Side-chain changes in a minibinder against glycine cleavage complex protein H

Target, glycine cleavage complex protein H from Planctomycetota: MKSVKLKYSLEHSWIELKRKVVTIGITDYLLSELGDLIDLSLPKVGEEMLTGISYGEIESISVLHDLIAPIDGEIVKVNSDLVNSLGILQKDPFGNGWFMKVRIAQPEQLDNLMDEEEYDEYKRSIKREEKEDGKRKIKVGRKRIIKSKSRSKTKSKGRSKKKRK

Starting binder: QARLLNLRDFYKHFLFDKDAGKVFARLADADYSDEERARYEAIKRKYPDVGSMGMVRLMLEIYYLAVDYNRRLAQ

The predicted pose of the binder on its target:
Amino acid sequence: MKSVKLKYSLEHSWIELKRKVVTIGITDYLLSELGDLIDLSLPKVGEEMLTGISYGEIESISVLHDLIAPIDGEIVKVNSDLVNSLGILQKDPFGNGWFMKVRIAQPEQLDNLMDEEEYDEYKRSIKREEKEDGKRKIKVGRKRIIKSKSRSKTKSKGRSKKKRK
Amino acid sequence: QARLLNLRDFYKHFLFDKDAGKVFARLADADYSDEERARYEAIKRKYPDVGSMGMVRLMLEIYYLAVDYNRRLAQ
């Protein structure tokens, strides 16, 4: 399938399936919410992802944002160019700004993801909610852990403690 | 198998139909573990007006509960 037929997650990942391997990155919407980027931490080839569990982190001037796995699978490639040039991500998030390629065993999991029209409506819903709150939306993820546990309830490392807003 | 929650229905009803009542009706019949039940009840207390304010935040918390529930049942 061509890149025209992307899927999207509630955590602002985009997903492109080719055979049994997906390419995953983050959307321009999430990038606009993060602002100026400082660092990106991605997993290594051979690690596994589980839907809803953090696989990495992206840091901006204002926030440390957990990257949440949109599907289950094994990481088979990571974009090493991004480590040295986050500008690529901001310039071309759906192309050269890809994060990783993941082999999936259950392609039917993609049916749980949004198509483009659904994702566009989701973004509109977020903006409507922000207007009604009269506040700046902080973000869908978690804030940097300075005084509270990192990654809220989906933390996979020390296992199973998680904070939410 | 028949006990799995349809993950797409959760956000579809929240986003397009605004029918959170249908989502909660399905959730009421789920075979939660004790931990999942406690989590479900905590979400309900956090968002008592299920159909209006906090819809996106509510949907995200429900979605990940359903992901964990389905994963447990698939084991």
């Amino acid at each position: 399938m061509k890149s025209v037929k992307l899927k999207y997650s509630l955590e602002h990942s985009w997903i492109e399936l080719k055979r049994k391997v997906v390419t995953i990155g983050i959307t321009d919407y999430l990038l606009s919410e993060l602002g100026d980027l400082i660092d990106l931490s991605l997993p290594k080839v051979g690690e596994e992802m589980l839907t809803g569990i953090s696989y990495g982190e992206i840091e901006s001037i204002s926030v440390l944002h957990d990257l949440i796995a949109p599907i289950d699978g094994e990481i088979v490639k990571v974009n090493s160019d991004l480590v040295n040039s986050l500008g690529i991500l901001q310039k071309d998030p759906f192309g050269n700004g890809w994060f990783m390629k993941v082999r999936i065993a259950q392609p039917e999991q993609l049916d749980n993801l949004m198509d483009e029209e659904e994702y566009d409506e989701y973004k509109r819903s977020i903006k409507r909610e922000e207007k009604e709150d009269g506040k700046r939306k902080i973000k869908v993820g978690r804030k940097r852990i300075i005084k509270s546990k990192s990654r809220s309830k989906t933390k996979s490392k020390g296992r199973s403690k998680k904070k939410r807003k | 198998q028949a006990r799995l929650l349809n993950l797409r229905d959760f956000y579809k009803h929240f986003l397009f139909d605004k029918d959170a009542g249908k989502v909660f009706a399905r959730l009421a019949d789920a075979d939660y573990s004790d931990e999942e039940r406690a989590r479900y009840e905590a979400i309900k207390r956090k968002y008592p007006d299920v159909g209006s304010m906090g819809m996106v935040r509510l949907m995200l918390e429900i979605y990940y509960l359903a992901v964990d529930y389905n994963r447990r049942l698939a084991q």

All structures and effects described here were computed predictions, plausible but never checked by measurement.

1. The first variant, M53H, was predicted to be an improved binder and became the current lead. The methionine, in a binder loop, had only grazed target E129, whereas the histidine also brushed target E132 and D133. Elsewhere, binder Y63 gained a hydrogen bond to the backbone of target N112. A polar ring may have suited these acidic neighbours, but such faint contacts offered no firm explanation.

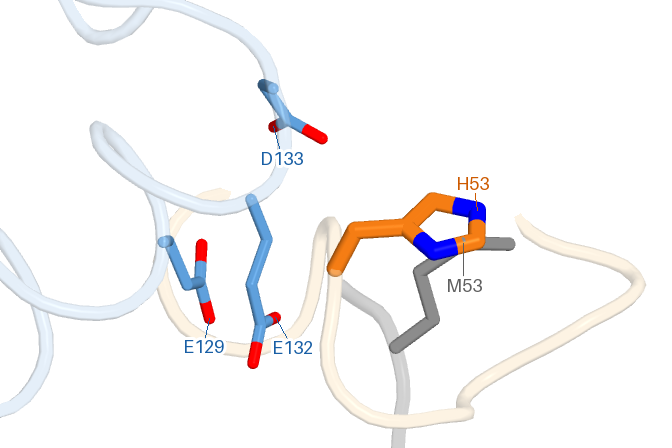
M53H beside target E129, E132 and D133, with the old side chain in gray, the new one in orange and target residues in blue. Dashes in these pictures mark polar contacts in a single prediction; some don't hold up in repeat predictions, and the text doesn't count them.

2. After V56T, the binder showed a loss in predicted affinity relative to the current lead. The valine in helix 4 had rested against target Y122, S125, I126 and E129. Threonine kept the backbone hydrogen bond to E129 and added another bond to that residue, but packed only against Y122. The binder shifted, its K12 forming a salt bridge with target E118 and its G54 losing a backbone hydrogen bond to target E129. Threonine is shaped like valine but has a hydroxyl in place of a methyl group, so the site probably favored a fully nonpolar side chain.

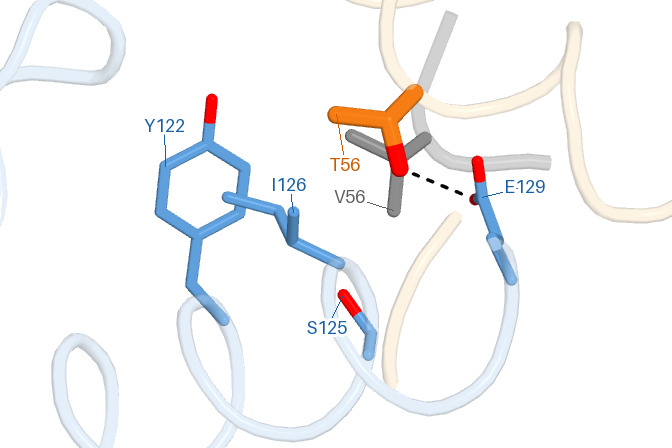
V56T with target Y122, S125, I126 and E129.

3. In the A38N+R39W+R57K variant, the binder's modelled hold on the target was far weaker, and no reliable bound arrangement emerged. Binder A38 and R39 in helix 3 had made no lasting contact with the target, while R57 in helix 4 had formed a salt bridge with target D133. Lysine keeps the charge of arginine but has less reach and fewer hydrogen bond donors. That made R57K a reasonable suspect, although its effect could not be separated from the helix 3 changes.

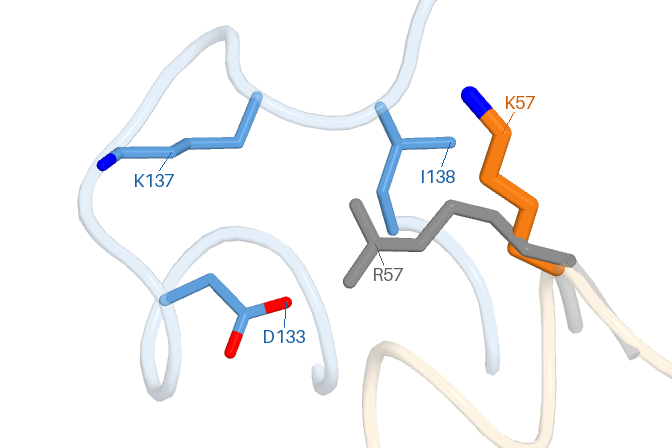
R57K, overlaid on the earlier design's pose, with target D133, K137 and I138.

4. When E61R was made, predicted binding went down sharply, and the binder could no longer be placed on the target with confidence. The glutamate in helix 4 had no steady target partner, so no lost contact explained the result. Reversing its charge may have repelled basic target residues or disturbed the binder itself.

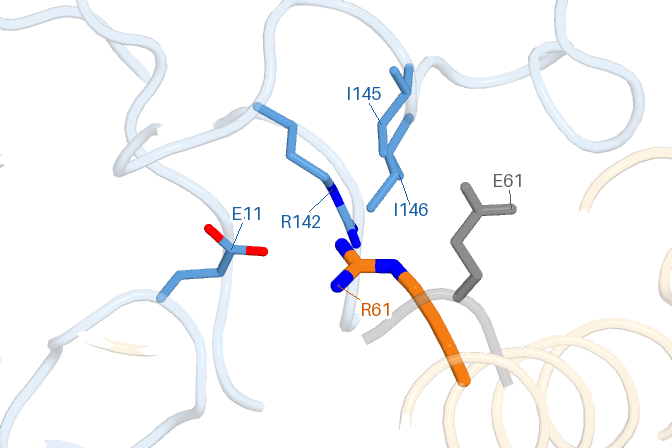
E61R, overlaid on the earlier design's pose, with target E11, R142, I145 and I146.

5. With M55I, binding held about steady, per the model, and the change was not kept. The methionine in helix 4 had hydrogen-bonded to target E129 through its backbone, while isoleucine only skimmed that residue. Since the original contact came from the main chain, the identity of the side chain probably mattered little.

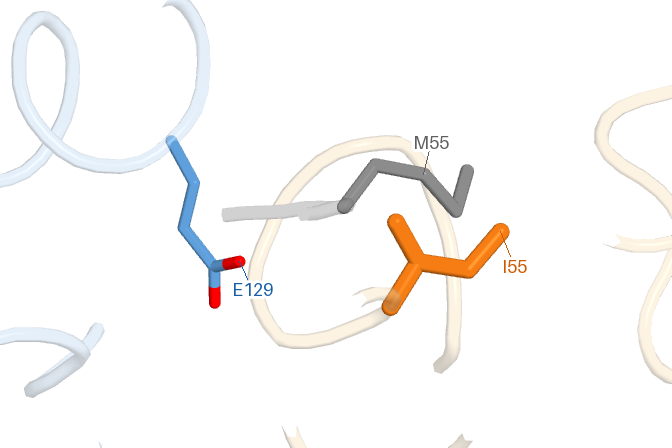
M55I with target E129.

6. Once the binder acquired E35Y+H53T+Y64E, the complex was expected to be about as stable as before, so the current lead stayed. Position 35 in helix 3 engaged the target in neither form, and T53 gave up the histidine's light contacts. Binder Y64 in helix 4 had hydrogen-bonded to target E11 and lain against E11 and G52, whereas glutamate merely grazed target G141. The salt bridge from binder K18 to target E121 also went, as did the bond from binder Y63 to the target N112 backbone. In return, binder Y11 bonded to the target L113 backbone, binder V56 reached target I138, and the binder R57 backbone bonded to target E129. These gains and losses may have cancelled.

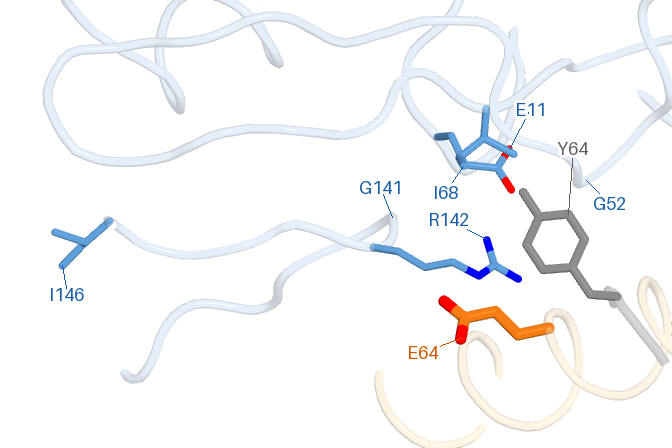
Y64E with target E11, G52, I68, G141, R142 and I146.

7. The predicted verdict on F16Y was a roughly equivalent binder, and phenylalanine was retained. Its ring, in helix 1, had lain against target E118 and E121, while tyrosine lay against E121 alone. Glutamate offers nonpolar methylene groups beneath its charged tip, and either ring could apparently use that surface, with no evident benefit from the hydroxyl.

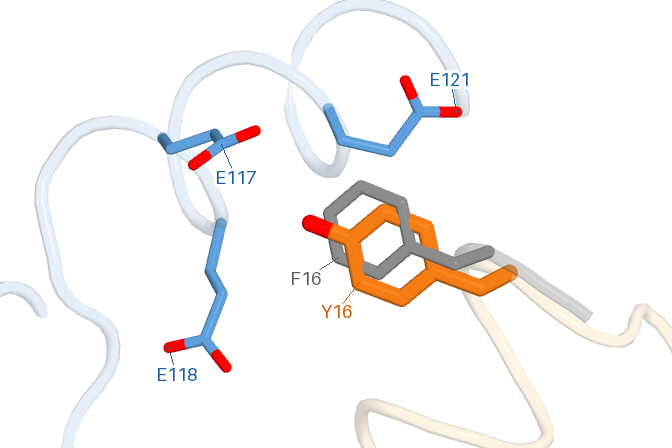
F16Y with target E117, E118 and E121.

8. L7I brought a gain in computed affinity and joined M53H in the current lead. Both leucine and isoleucine packed against target N112 from helix 1, and the only difference elsewhere was the loss of the backbone hydrogen bond from binder G54 to target E129. Isoleucine branches closer to the main chain and may have fitted the local space better, but the contacts did not account for the gain.

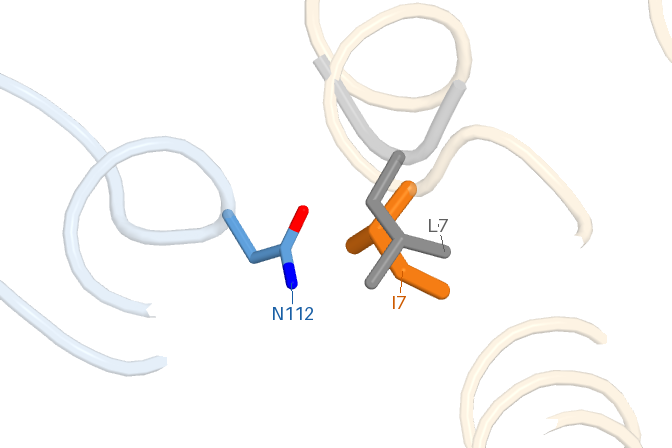
L7I with target N112.

9. In the P48A+H53M+L73V variant, the predicted hold on the target was essentially unchanged, and none of the changes was carried forward. Binder loop positions 48 and 53 and helix 4 position 73 lacked stable target contacts both before and after. Methionine thus returned at 53 without a net cost. Either the accompanying changes compensated, or the earlier advantage of histidine depended on context.

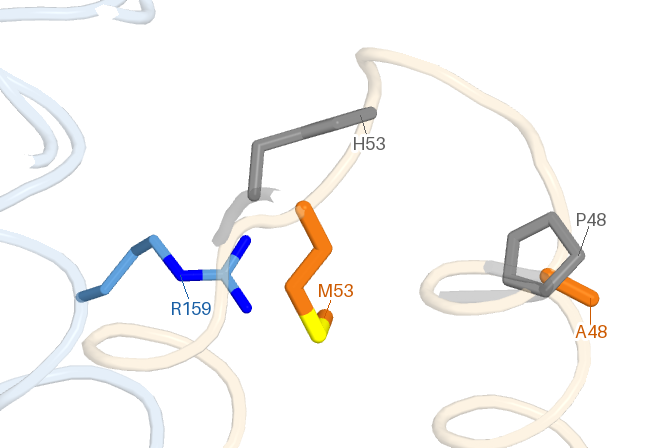
H53M and P48A, with the earlier binder overlaid on the new pose and target R159 drawn.

10. When L73V was made alone, modelled binding stayed about where it was, and the current lead kept its leucine. Neither side chain engaged the target from this end of helix 4. Valine is generally less favorable in a helix than leucine, but so near the end of the chain that probably counted for little.

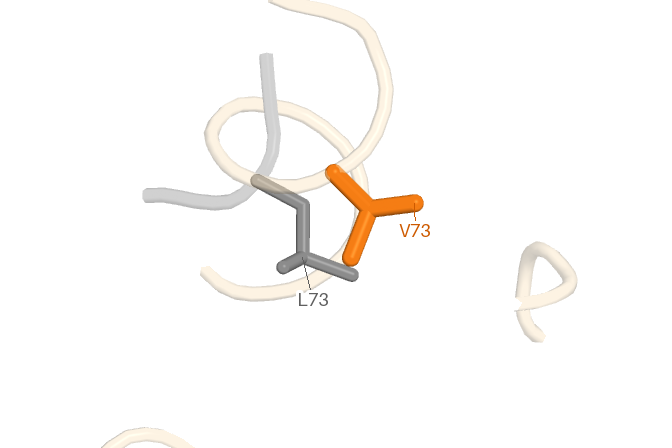
L73V, with no target residue near enough to be drawn.

11. With I7R, binding dropped steeply, per the model. Isoleucine had packed against target N112, whereas the arginine variant had no dependable placement on the target. A long, positively charged side chain may have been hard to accommodate where helix 1 met this part of the target.

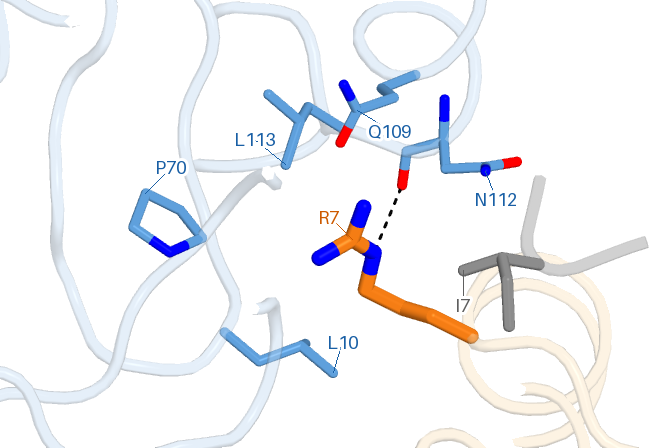
I7R with target L10, P70, Q109, N112 and L113.

12. Once the binder took on Y11V+F16E+G54A, the complex was predicted to be far less stable. Binder Y11 in helix 1 had nestled among target L10, N112, L113, M114 and E118 and hydrogen-bonded to the N112 backbone. The much smaller valine reached only M114. Binder F16 had covered target E117, E118 and E121, but glutamate, which shares their negative charge, made no lasting contact. Loop position 54 brushed target E129 as either glycine or alanine. Losing the aromatic rings was the likeliest cause, though no single change was isolated.

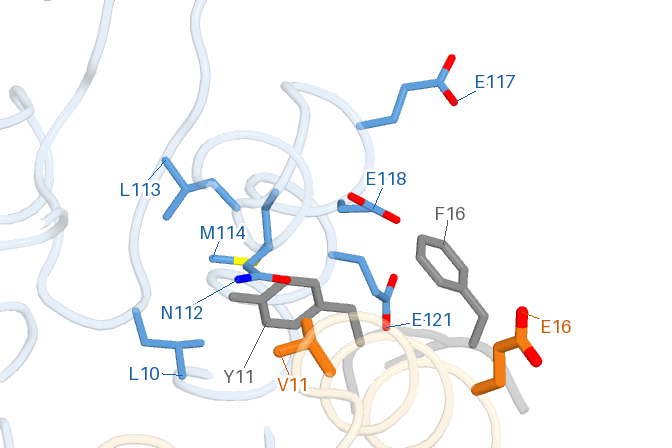
Y11V and F16E with target L10, N112, L113, M114, E117, E118 and E121.

13. The computed verdict on Y11N+F16H+R57Y was a severely impaired binder. In a shifted complex, binder N11 touched target S9, L10 and L113 and bonded to the backbone of L10 instead of N112, while binder H16 lost hold of the target's glutamates. Binder R57 had formed salt bridges with target E129 and D133 and hydrogen bonds to the backbone of target R136 and K137. Tyrosine still contacted E129, R136 and I138 on the target, but lost the salt bridges and the K137 bond. Binder R8 also let go of target L113 and E118. A new hydrogen bond from binder H53 to target E132, and the separation of binder K18 from the like charge of target R128, evidently did not compensate. The damage could not be assigned to any one change.

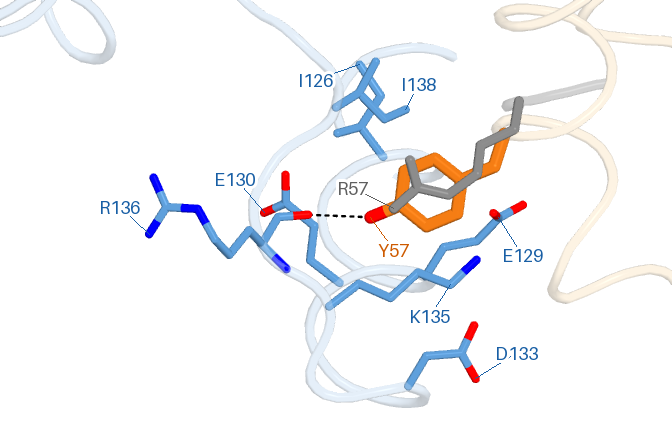
R57Y with target residues including E129, D133, R136 and I138.

14. After I7N+K18R+Y32F, the binder showed a gain in predicted affinity, and all three changes entered the current lead. Binder N7 only grazed target N112, where isoleucine had packed. At binder loop position 18, arginine lost the lysine's salt bridge with target E121 and remained near the positive charge of target R128. Loop position 32 had no steady target contact in either form. Elsewhere, binder Y64 gained a hydrogen bond to the target G141 backbone, while binder R8 lost its bond to the target L113 backbone and its salt bridge with target E118. These mostly diminished contacts did not explain the improvement, and the credit belonged to the set as a whole.

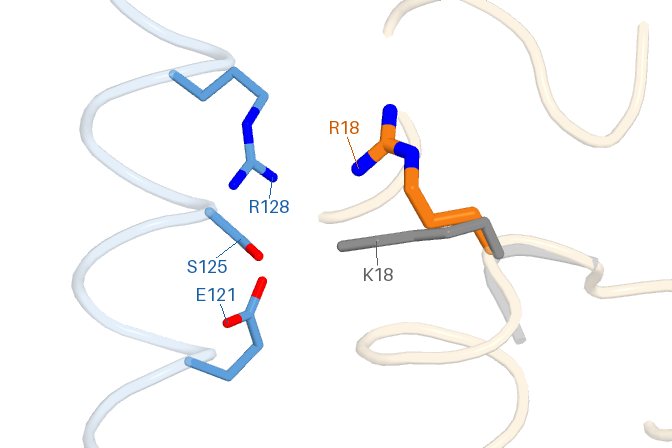
K18R with target E121, S125 and R128.

15. In the L15V+G54N+V56K variant, the modelled hold on the target was much weaker, with no trustworthy bound structure. Binder L15 in helix 1 had leaned on target E118, E121 and Y122, and binder G54 had lightly touched target E129. Binder V56 had sat among target Y122, S125, I126, E129 and I138. Placing a long, charged lysine in that partly hydrophobic site was probably costly, in keeping with V56T. Shortening L15 or replacing the flexible loop glycine could also have contributed.

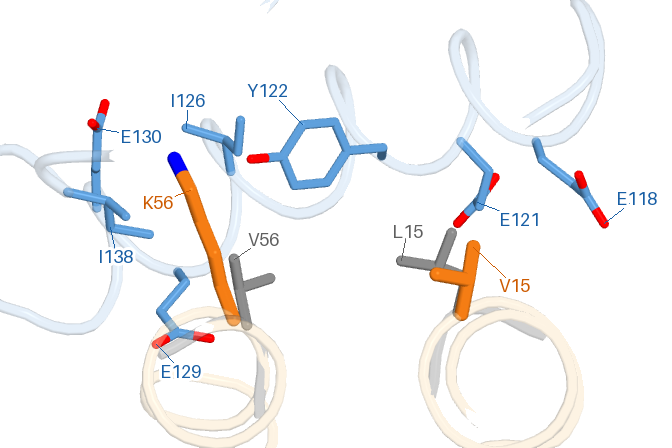
V56K and L15V, overlaid on the earlier design's pose, with target residues including E118, Y122, I126, E129 and I138.

16. When L60R was made, predicted binding stayed roughly level, and leucine was kept. From helix 4 it had packed against target L10 and V140. Arginine gave up V140 but still lay against L10, hydrogen-bonded to the L10 backbone and to target Y122, and formed a salt bridge with target E11. Binder G54 regained its backbone bond to target E129, and binder R39 no longer sat near the like charge of target R142. However, packing was lost between binder Y11 and target L10, and between binder V56 and target I138. The polar gains appeared only to balance the lost packing, perhaps because polar groups must shed water before they pair.

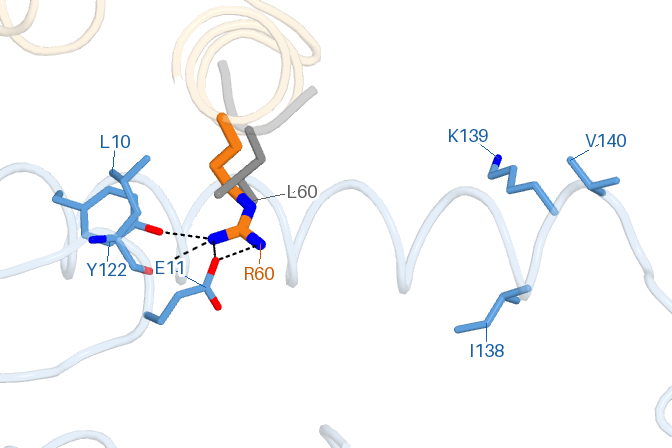
L60R with target L10, E11, Y122, I138, K139 and V140.

17. With H53Y, binding fell, per the model, and histidine stayed. It had made glancing contact with target E132 and D133, whereas tyrosine found no steady partner. The larger ring may have suited this loop poorly. Lost contact alone was an insufficient explanation, since threonine and methionine had also lacked contacts here in combined variants that showed no net loss.

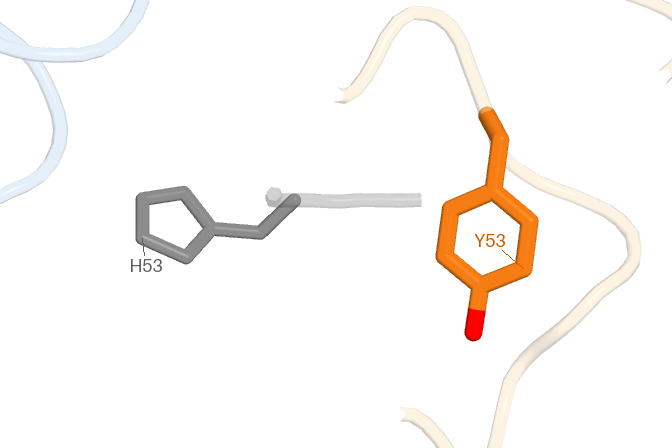
H53Y, with the earlier binder overlaid on the new pose and no target residue near enough to be drawn.

The best design overall was variant 14, which was predicted to bind far better than the starting binder and had a confidently modelled interface. It differed from the start by L7N+K18R+Y32F+M53H, with position 7 having passed through isoleucine.

Final binder: QARLLNNRDFYKHFLFDRDAGKVFARLADADFSDEERARYEAIKRKYPDVGSHGMVRLMLEIYYLAVDYNRRLAQ

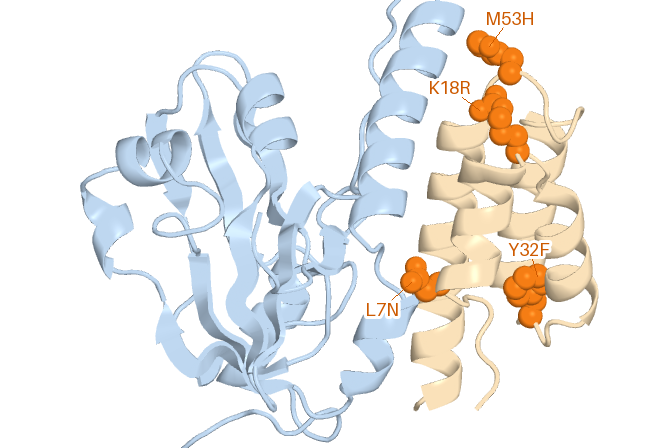
The whole final complex, with the target in pale blue, the binder in pale orange and the side chains that differ from the start as orange spheres.

Taken together, the predictions favored an interface carried by binder helices 1 and 4. On helix 1, they favored tyrosine at 11 to cover target L10 and N112 to M114 while bonding to the backbone, leucine at 15 against target Y122, and phenylalanine or tyrosine at 16 beside target E121. Variants with smaller or more polar residues at these positions fared badly, although each carried several changes.

On helix 4, the predictions favored a compact nonpolar residue at 56 against target Y122, I126 and I138, and arginine at 57 to pair with target E129 and D133, the latter also judged from combined changes. The binder backbone from 55 to 57 hydrogen-bonded to target E129. Farther along, binder M59, Y63 and V67 packed against target Y122, L10 and T51 respectively, and binder D68 paired with target R142, though none was varied. Position 60 accepted leucine or arginine, and Y64 was replaceable in one combination.

Around this core, the predictions favored histidine over tyrosine at binder position 53, and either isoleucine at 7 or asparagine there together with R18 and F32. They disfavored arginine at 7 or 61, polar or charged residues at 56, and the joint loss of Y11 and F16. Although the target site was rich in acidic residues, adding positive charge to the binder was no general route to better predicted binding.